# Fitting a helical minibinder to a zinc-finger domain

How does a pair of helices grip a surface made largely of loops? This site, on a zinc-finger domain-containing protein from Eubacteriales, mixes cysteines, aromatic rings, exposed backbone and charged side chains. A binder must cover the greasy parts without stranding the polar ones.

Target sequence: MDSNCRTCMFSKIEKEQLQKNIEEYIDCLSPEERTGERLYKERLELCLECSNFFNGLCRICGCFVSARAAKIRSYCPGIPKRW

Starting design, a 94-residue minibinder: QKKKEKIIKKFFRSQRREFKQFIKERLNEPDTSEEELERAFENFFHFMVQLITDPEMIEELKEFLKELDKLVRKKFPRAAEITREFIEELEKLQ

Computed backbone of the complex, before any changes:
């Protein structure tokens, strides 16, 4: 979690705002859409250790891994699927 | 309902912005495969369509796909063709 490097990537303020936007989106998912906490953490851990993980995104889809992992009917777009 | 829609729109725009940056970085990598980019575009499009709640978002996504077309067409002409195909798909929703 060394995203505070201001010369390497993004300003700290921009990253905090992005993280907040992602968290708000996940929080607005209905109970029928959102996975349980245990499954969410399992999916997210698999994404974070995956070779396709890149700056919060999956390289296969270019989408935020946390947003995909939080939806109960979502899927890993990888071949083979990691979850 | 209006609060949920605003949250979704804000996330939609954030995801769009980060995808553009992701593509810019891939354009600068010497070993980037066009097939991988085509798959990224397809997966990205299907993810973004799920977020659409009103016609304004359709127009925003169409304009963004036009930006992606211009961004990638010199190096990745097949990915650029995919953006144009997605624009046609979005027009069917209107």
């Amino acid at each position: 979690m060394d995203s505070n490097c201001r010369t390497c990537m993004f300003s700290k303020i921009e990253k905090e705002q992005l993280q907040k936007n992602i968290e708000e989106y996940i929080d607005c998912l209905s109970p029928e859409e959102r996975t349980g906490e245990r499954l969410y953490k399992e999916r997210l851990e698999l994404c974070l250790e995956c070779s396709n993980f890149f700056n919060g995104l999956c390289r296969i889809c270019g989408c935020f891994v946390s947003a995909r992992a939080a939806k109960i009917r979502s899927y890993c777009p990888g071949i083979p699927k990691r979850w | 309902q209006k609060k949920k829609e605003k949250i979704i729109k804000k996330f939609f725009r954030s995801q769009r912005r980060e995808f553009k940056q992701f593509i810019k970085e891939r354009l600068n990598e010497p070993d980037t495969s066009e097939e991988e980019l085509e798959r990224a575009f397809e997966n990205f499009f299907h993810f973004m369509v799920q977020l659409i709640t009103d016609p304004e978002m359709i127009e925003e996504l169409k304009e963004f796909l036009k930006e992606l077309d211009k961004l990638v067409r010199k190096k990745f002409p097949r990915a650029a063709e995919i953006t144009r195909e997605f624009i046609e798909e979005l027009e069917k929703l209107q």

All structures and outcomes here are computed, and none has been measured. Every mutation is in the binder, and each mutant is made from, and compared with, the best design so far.

## 1. F47->A

What happens when F47, which lies in the second helix against target C63 and R68, shrinks to alanine?

Predicted affinity falls sharply, and the mutant has no reliable docked position. A methyl group probably cannot replace the broad surface that the ring offers those two side chains.

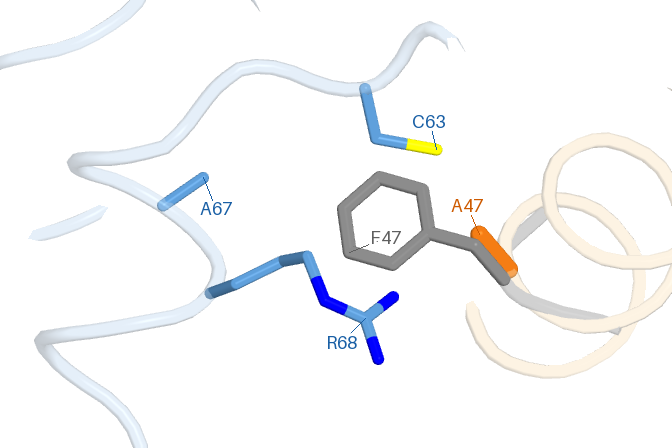
F47->A overlaid on the earlier pose near target C63, A67 and R68, with the old side chain gray, the new one orange and target residues blue. Dashes in these pictures mark polar contacts in a single prediction; a bond that most other predictions lack is treated as absent in the text.

## 2. F11->M + R26->D

How do a flexible chain and a reversed charge fare in the first helix? F11 sits against target I22, Y25, F64 and A67, while R26 touches target R59 despite their like charges.

The mutant is predicted to bind more weakly. M11 misses target A67, D26 finds no steady partner, and binder E29 loses its salt bridge to target R59. Binder F22 also leaves target G62. Either mutation could be responsible.

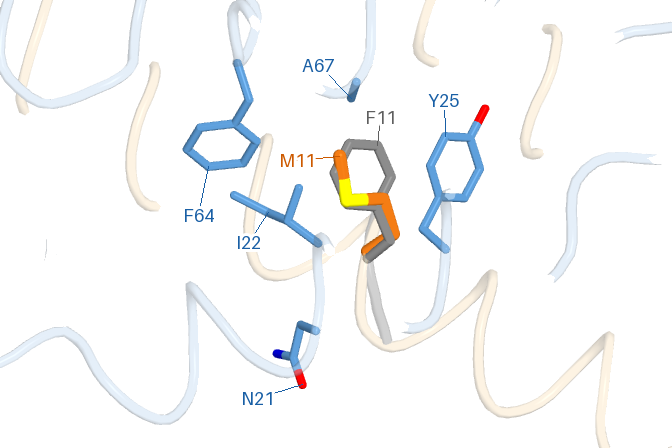
F11->M beside target I22, Y25, F64 and A67.

## 3. E18->K + F19->D + N43->L

What if charge and polarity change across both helices? E18 rests on target L18 and F64, F19 on target G62, and N43 on target C61.

The calculation strongly disfavors this combination and cannot place it with confidence. Burying aspartate against the target's backbone could be costly, but the three effects cannot be separated.

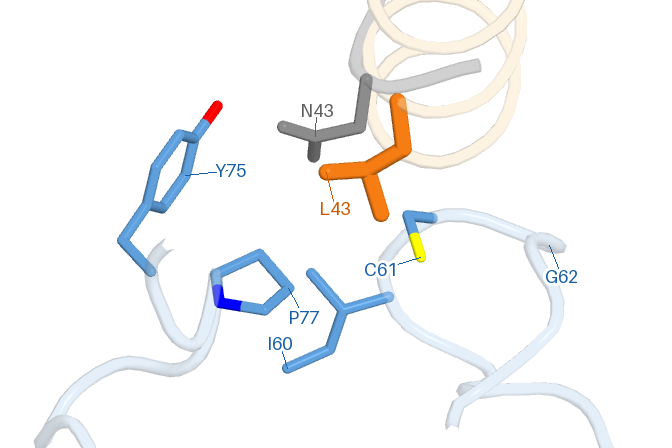
N43->L overlaid on the earlier pose near target C61, Y75 and P77.

## 4. F11->Y

What does an added hydroxyl do to F11, nestled among target I22, Y25, F64 and A67?

It is predicted to be deleterious. Y11 keeps those neighbors, although binder Q15 slips off target C63. The hydroxyl may be poorly accommodated in this mostly nonpolar patch.

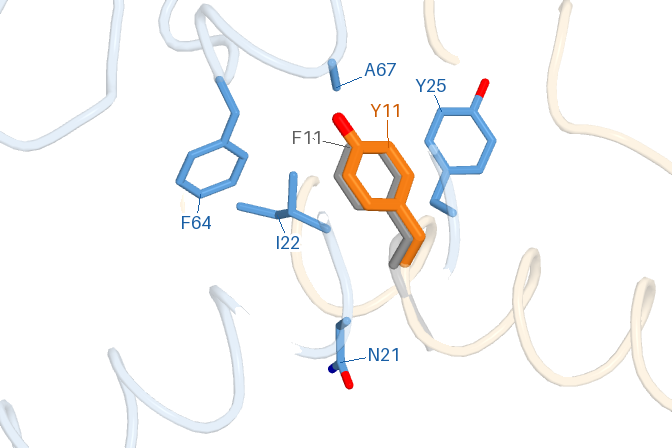
F11->Y among target I22, Y25, F64 and A67.

## 5. K4->Q + R17->M + R39->K

How does the binder respond to replacing three basic residues? K4 touches target C28, R17 has no steady partner, and R39 hydrogen-bonds to the backbone of target P77.

Predicted affinity drops steeply, and no dependable complex emerges. Lysine may be unable to reproduce arginine's backbone bond, though nothing here isolates that mutation.

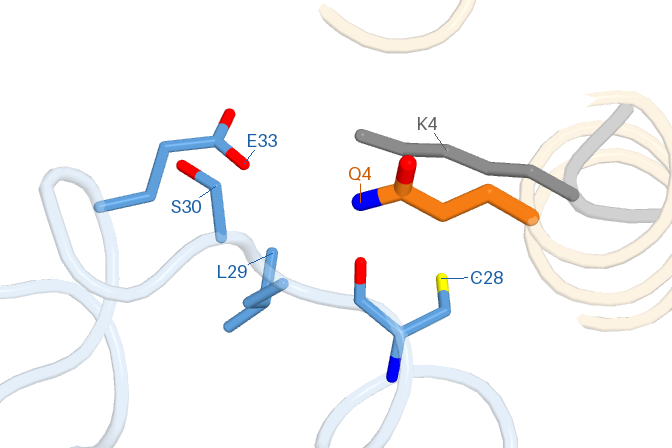
K4->Q overlaid on the earlier pose near target C28, S30 and E33.

## 6. F22->T

How does threonine compare with F22, whose ring reaches from the first helix to target F54, L57, R59 and G62?

This mutant is predicted to bind more weakly. T22 only grazes target L57, so a short, polar side chain probably leaves too much of this loop surface uncovered.

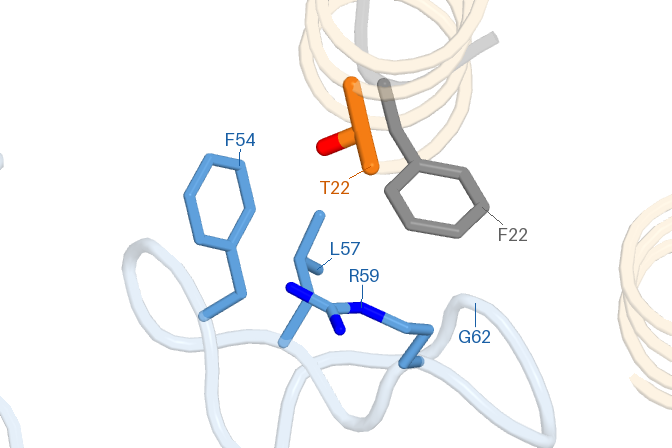
F22->T facing target F54, L57, R59 and G62.

## 7. N43->E

What comes of a longer, acidic side chain in place of N43, which touches only target C61?

Predicted affinity rises greatly, and this becomes the best design so far. E43 keeps that contact, reaches target Y75 and P77, hydrogen-bonds to target Y75 and forms a salt bridge with target R68. Binder R39 also settles against target I60. The extra length probably brings the carboxylate to polar partners that asparagine cannot reach.

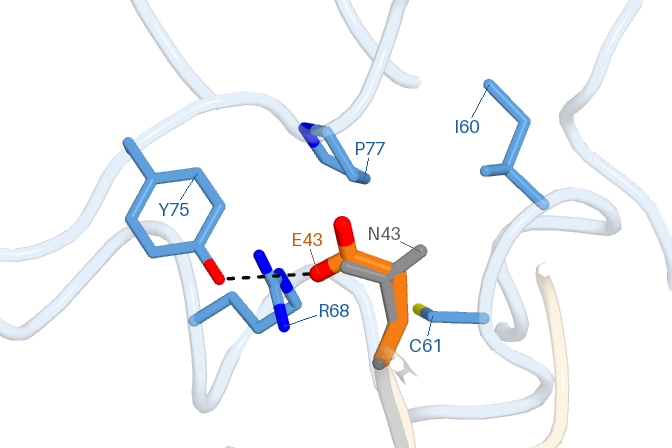
N43->E among target C61, R68, Y75 and P77.

## 8. K4->I + F44->W

What follows from one hydrophobic replacement in each helix? K4 now touches target C28 and pairs with target E33, while F44 lies against target C63.

The pair is predicted to be highly deleterious, leaving the binding arrangement uncertain. Isoleucine cannot form the salt bridge, and tryptophan may crowd the cysteine loop, but neither is tested alone.

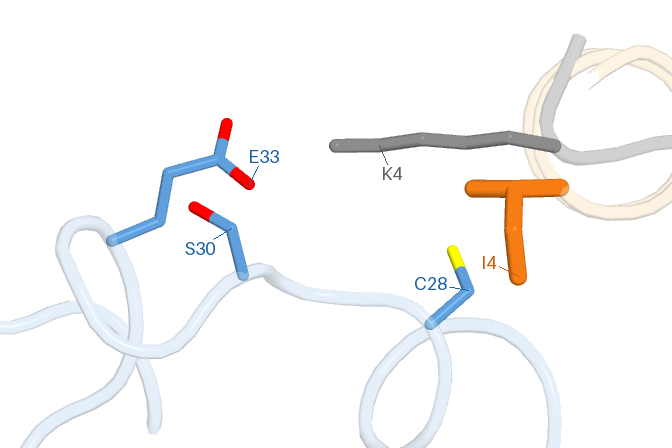
K4->I overlaid on the earlier pose near target C28, S30 and E33.

## 9. F19->H + F22->L + A40->M

How does reshaping the face opposite the target's cysteine loop play out? F19 touches target G62, F22 covers target L57, R59 and G62, and A40 meets target C61.

The mutant is predicted to bind more tightly, and all three mutations are kept. H19 hydrogen-bonds to the backbone of target G62, L22 lies on target F54, L57 and R59, and M40 spans target I60 and C61. Glycine leaves its backbone accessible, which plausibly suits a polar ring, while methionine adds nonpolar reach. The credit belongs to the set.

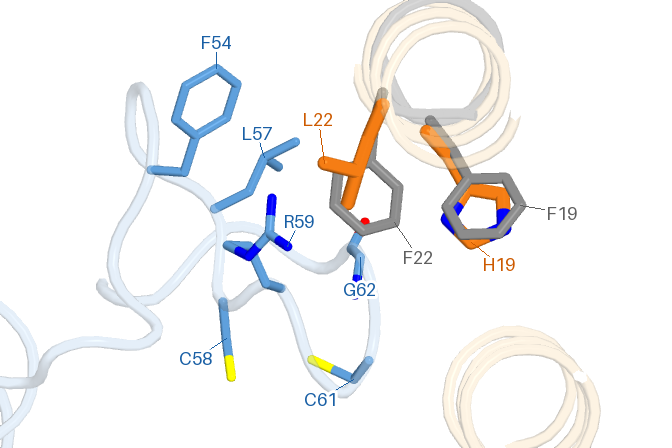
F22->L and F19->H near target F54, L57, R59 and G62.

## 10. L37->I

What does moving a branch point do at L37, a second-helix residue with no steady target contact?

It is predicted to be neutral and is not kept. I37 also stays clear of the target, so the interface presumably hardly registers the swap.

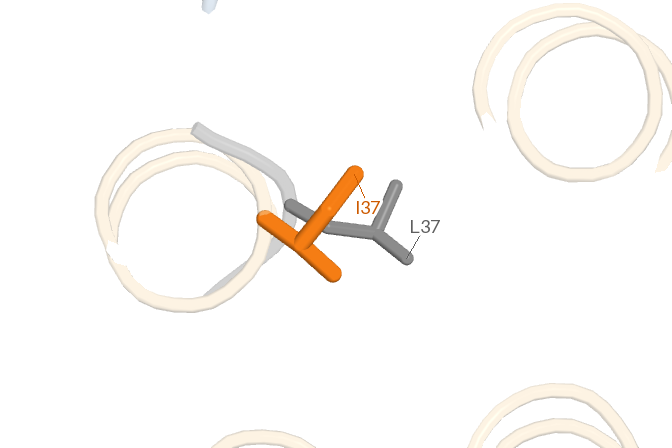
L37->I, with no target residue close enough to draw.

## 11. R17->F + E18->A

What if two neighboring charges become a ring and a methyl group? R17 has no steady partner, while E18 lies against target L18, L57 and F64.

The calculation favors the pair, giving a new best design so far. F17 contacts target F10, E14 and L18, and A18 fits against target F10, L57 and F64. Binder Q21 also reaches target F10, and binder K4 and K10 form salt bridges with target E33 and E24. Alanine may remove a charge from a greasy patch while making room for the adjacent ring.

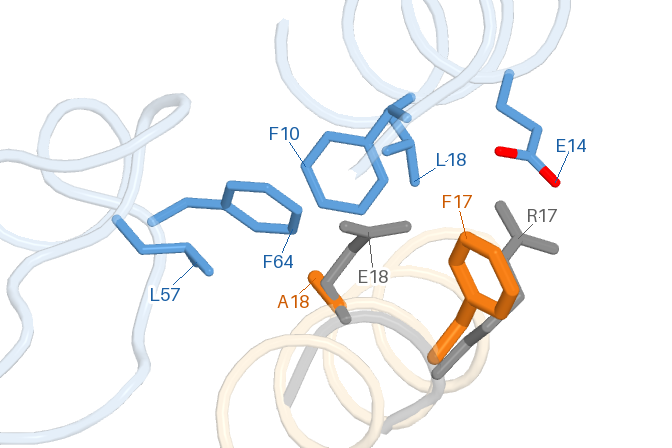
E18->A and R17->F near target F10, E14, L18, L57 and F64.

## 12. Q50->V

How does valine compare with Q50, which by now only brushes target K71?

Predicted affinity is essentially unchanged, so Q50 stays. V50 makes the same glancing contact, suggesting that this position contributes little.

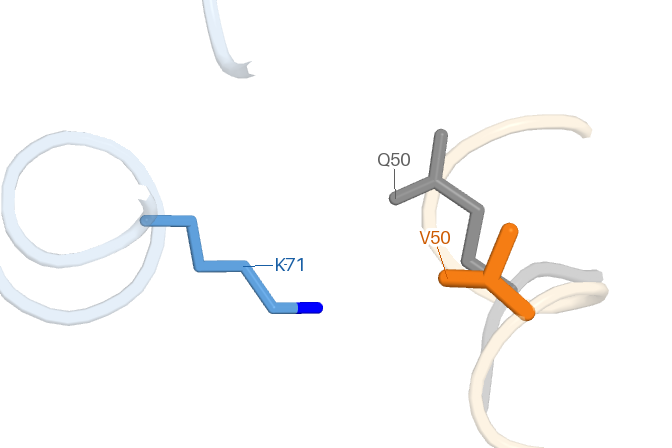
Q50->V beside target K71.

## 13. F17->R + H19->F + E43->N

What happens when three positions regain their starting residues? F17 covers target F10, E14 and L18, H19 bonds to the backbone of target G62, and E43 engages target C61, Y75 and P77.

Predicted affinity falls. R17 has no steady contact, F19 touches target G62 without a hydrogen bond, and N43 reaches only target C61. Binder R39 also loses its bond to target P77. These losses fit the earlier gains, though their shares are unknown.

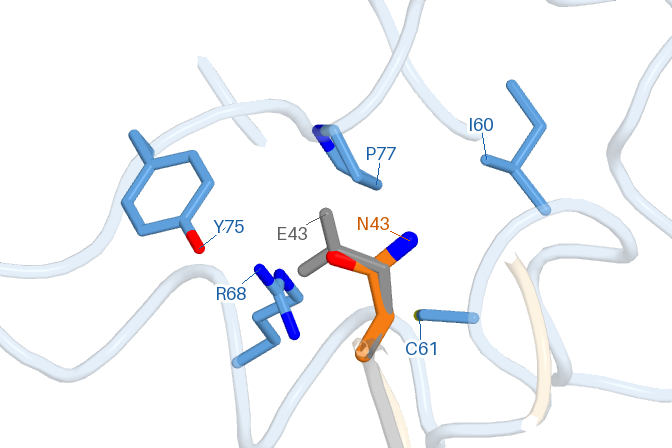
E43->N near target C61, R68, Y75 and P77.

## 14. F44->V

What does a smaller hydrophobe do in place of F44, which skims target C61, G62 and C63?

The mutation is predicted to be neutral and is set aside. V44 rests on target C63, and binder M40 gains target G62 while binder F17 loses target L18. A ring seems unnecessary here.

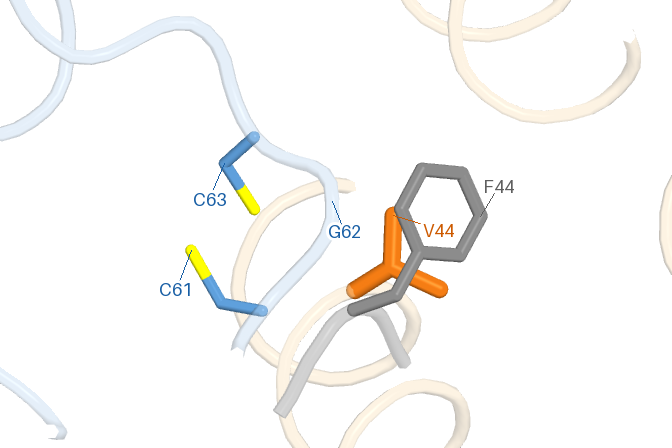
F44->V beside target C61, G62 and C63.

## 15. K4->E + I8->L + L22->F

How do a charge reversal and two hydrophobic swaps add up? K4 contacts target C28 and E33, I8 touches target Y25, and L22 covers target M9, F54, L57 and R59.

The mutant is predicted to bind about as tightly and is not adopted. E4 loses the salt bridge, L8 keeps target Y25, and F22 adds target G62, while binder R26 lets go of target R59. Gains and losses may cancel, but the salt bridge at position 4 appears dispensable.

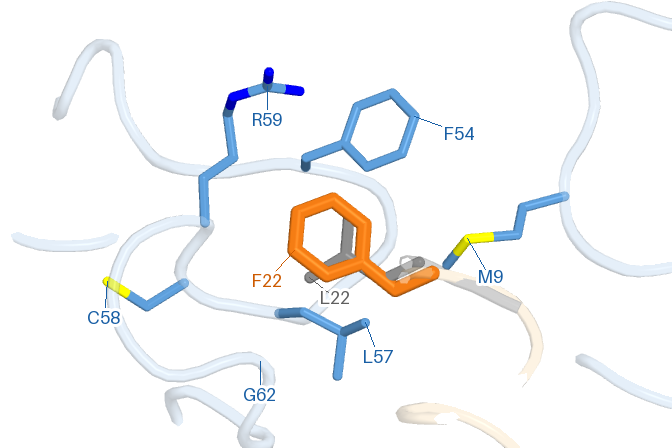
L22->F facing target M9, F54, L57, R59 and G62.

## 16. A18->E + L22->F + D31->S

What results from two larger side chains plus a loop change? A18 meets target F10, L57 and F64, L22 covers target M9, F54, L57 and R59, and D31 has no steady partner.

The calculation disfavors this mutant. E18 touches target L18 and F64, and binder F17 loses all its target contacts. F22 trades target M9 for G62, and S31 remains unengaged. Since F22 was tolerated in the previous mutant, the likeliest cause is glutamate displacing the neighboring ring.

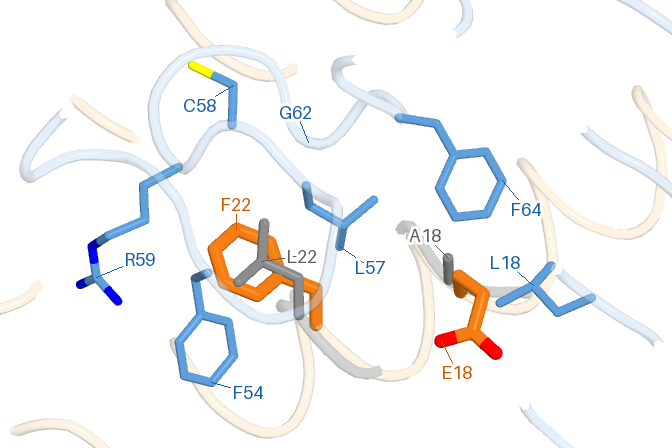
L22->F and A18->E near target L18, F54, L57, R59 and F64.

## 17. F11->L + L22->I

How do two aliphatic replacements fare? F11 sits against target I22, Y25, F64 and A67, and L22 against target M9, F54, L57 and R59.

Predicted affinity holds about level, and neither mutation is kept. L11 gives up target A67, while I22 retains its neighbors and adds target G62. Both positions seem to accept more than one hydrophobic shape, so losing target A67 probably does not by itself explain mutant 2.

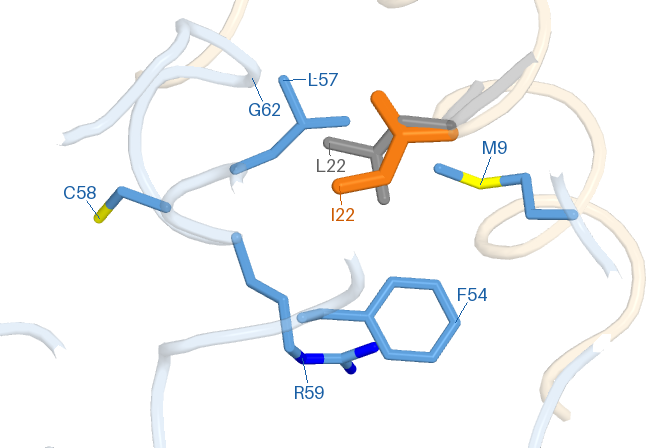
L22->I facing target M9, F54, L57, R59 and G62.

## What this target wants

The best design overall is mutant 11, which carries R17->F + E18->A + F19->H + F22->L + A40->M + N43->E. It has a confidently modelled interface and is predicted to bind far more tightly than the start.

Final design: QKKKEKIIKKFFRSQRFAHKQLIKERLNEPDTSEEELERMFEEFFHFMVQLITDPEMIEELKEFLKELDKLVRKKFPRAAEITREFIEELEKLQ

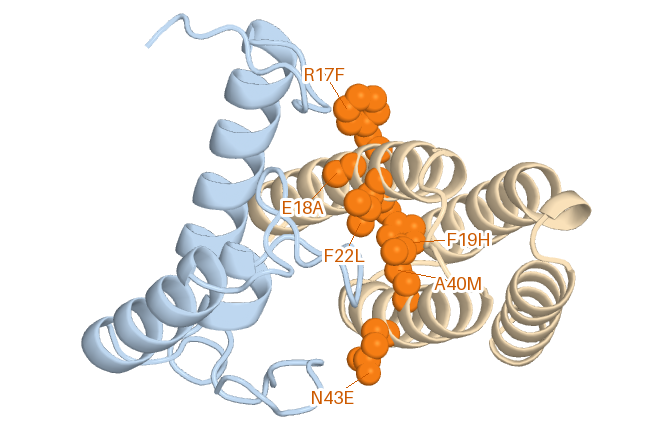
The whole final complex, with the target pale blue, the binder pale orange and side chains that differ from the start as orange spheres.

The predictions favor hydrophobic anchors at three binder positions: phenylalanine at 47 against target C63 and R68, phenylalanine or perhaps leucine at 11 against target I22, Y25 and F64, and leucine, isoleucine or phenylalanine at 22 over target F54 and L57. They also favor a ring at 17 beside a small residue at 18, together covering target F10.

Around the cysteine loop, the clearest single predicted gain is glutamate at binder position 43, which hydrogen-bonds to target Y75; its salt bridge to target R68 does not persist in later models. Histidine at 19 and methionine at 40 are favored as part of a set. Binder Q15 and R39 also bond to the target's backbone, though neither is tested alone.

The predictions argue against alanine at binder position 47, tyrosine at 11, threonine at 22 and probably glutamate at 18 beside F17. The swaps tried alone at 37, 44 and 50 make little predicted difference.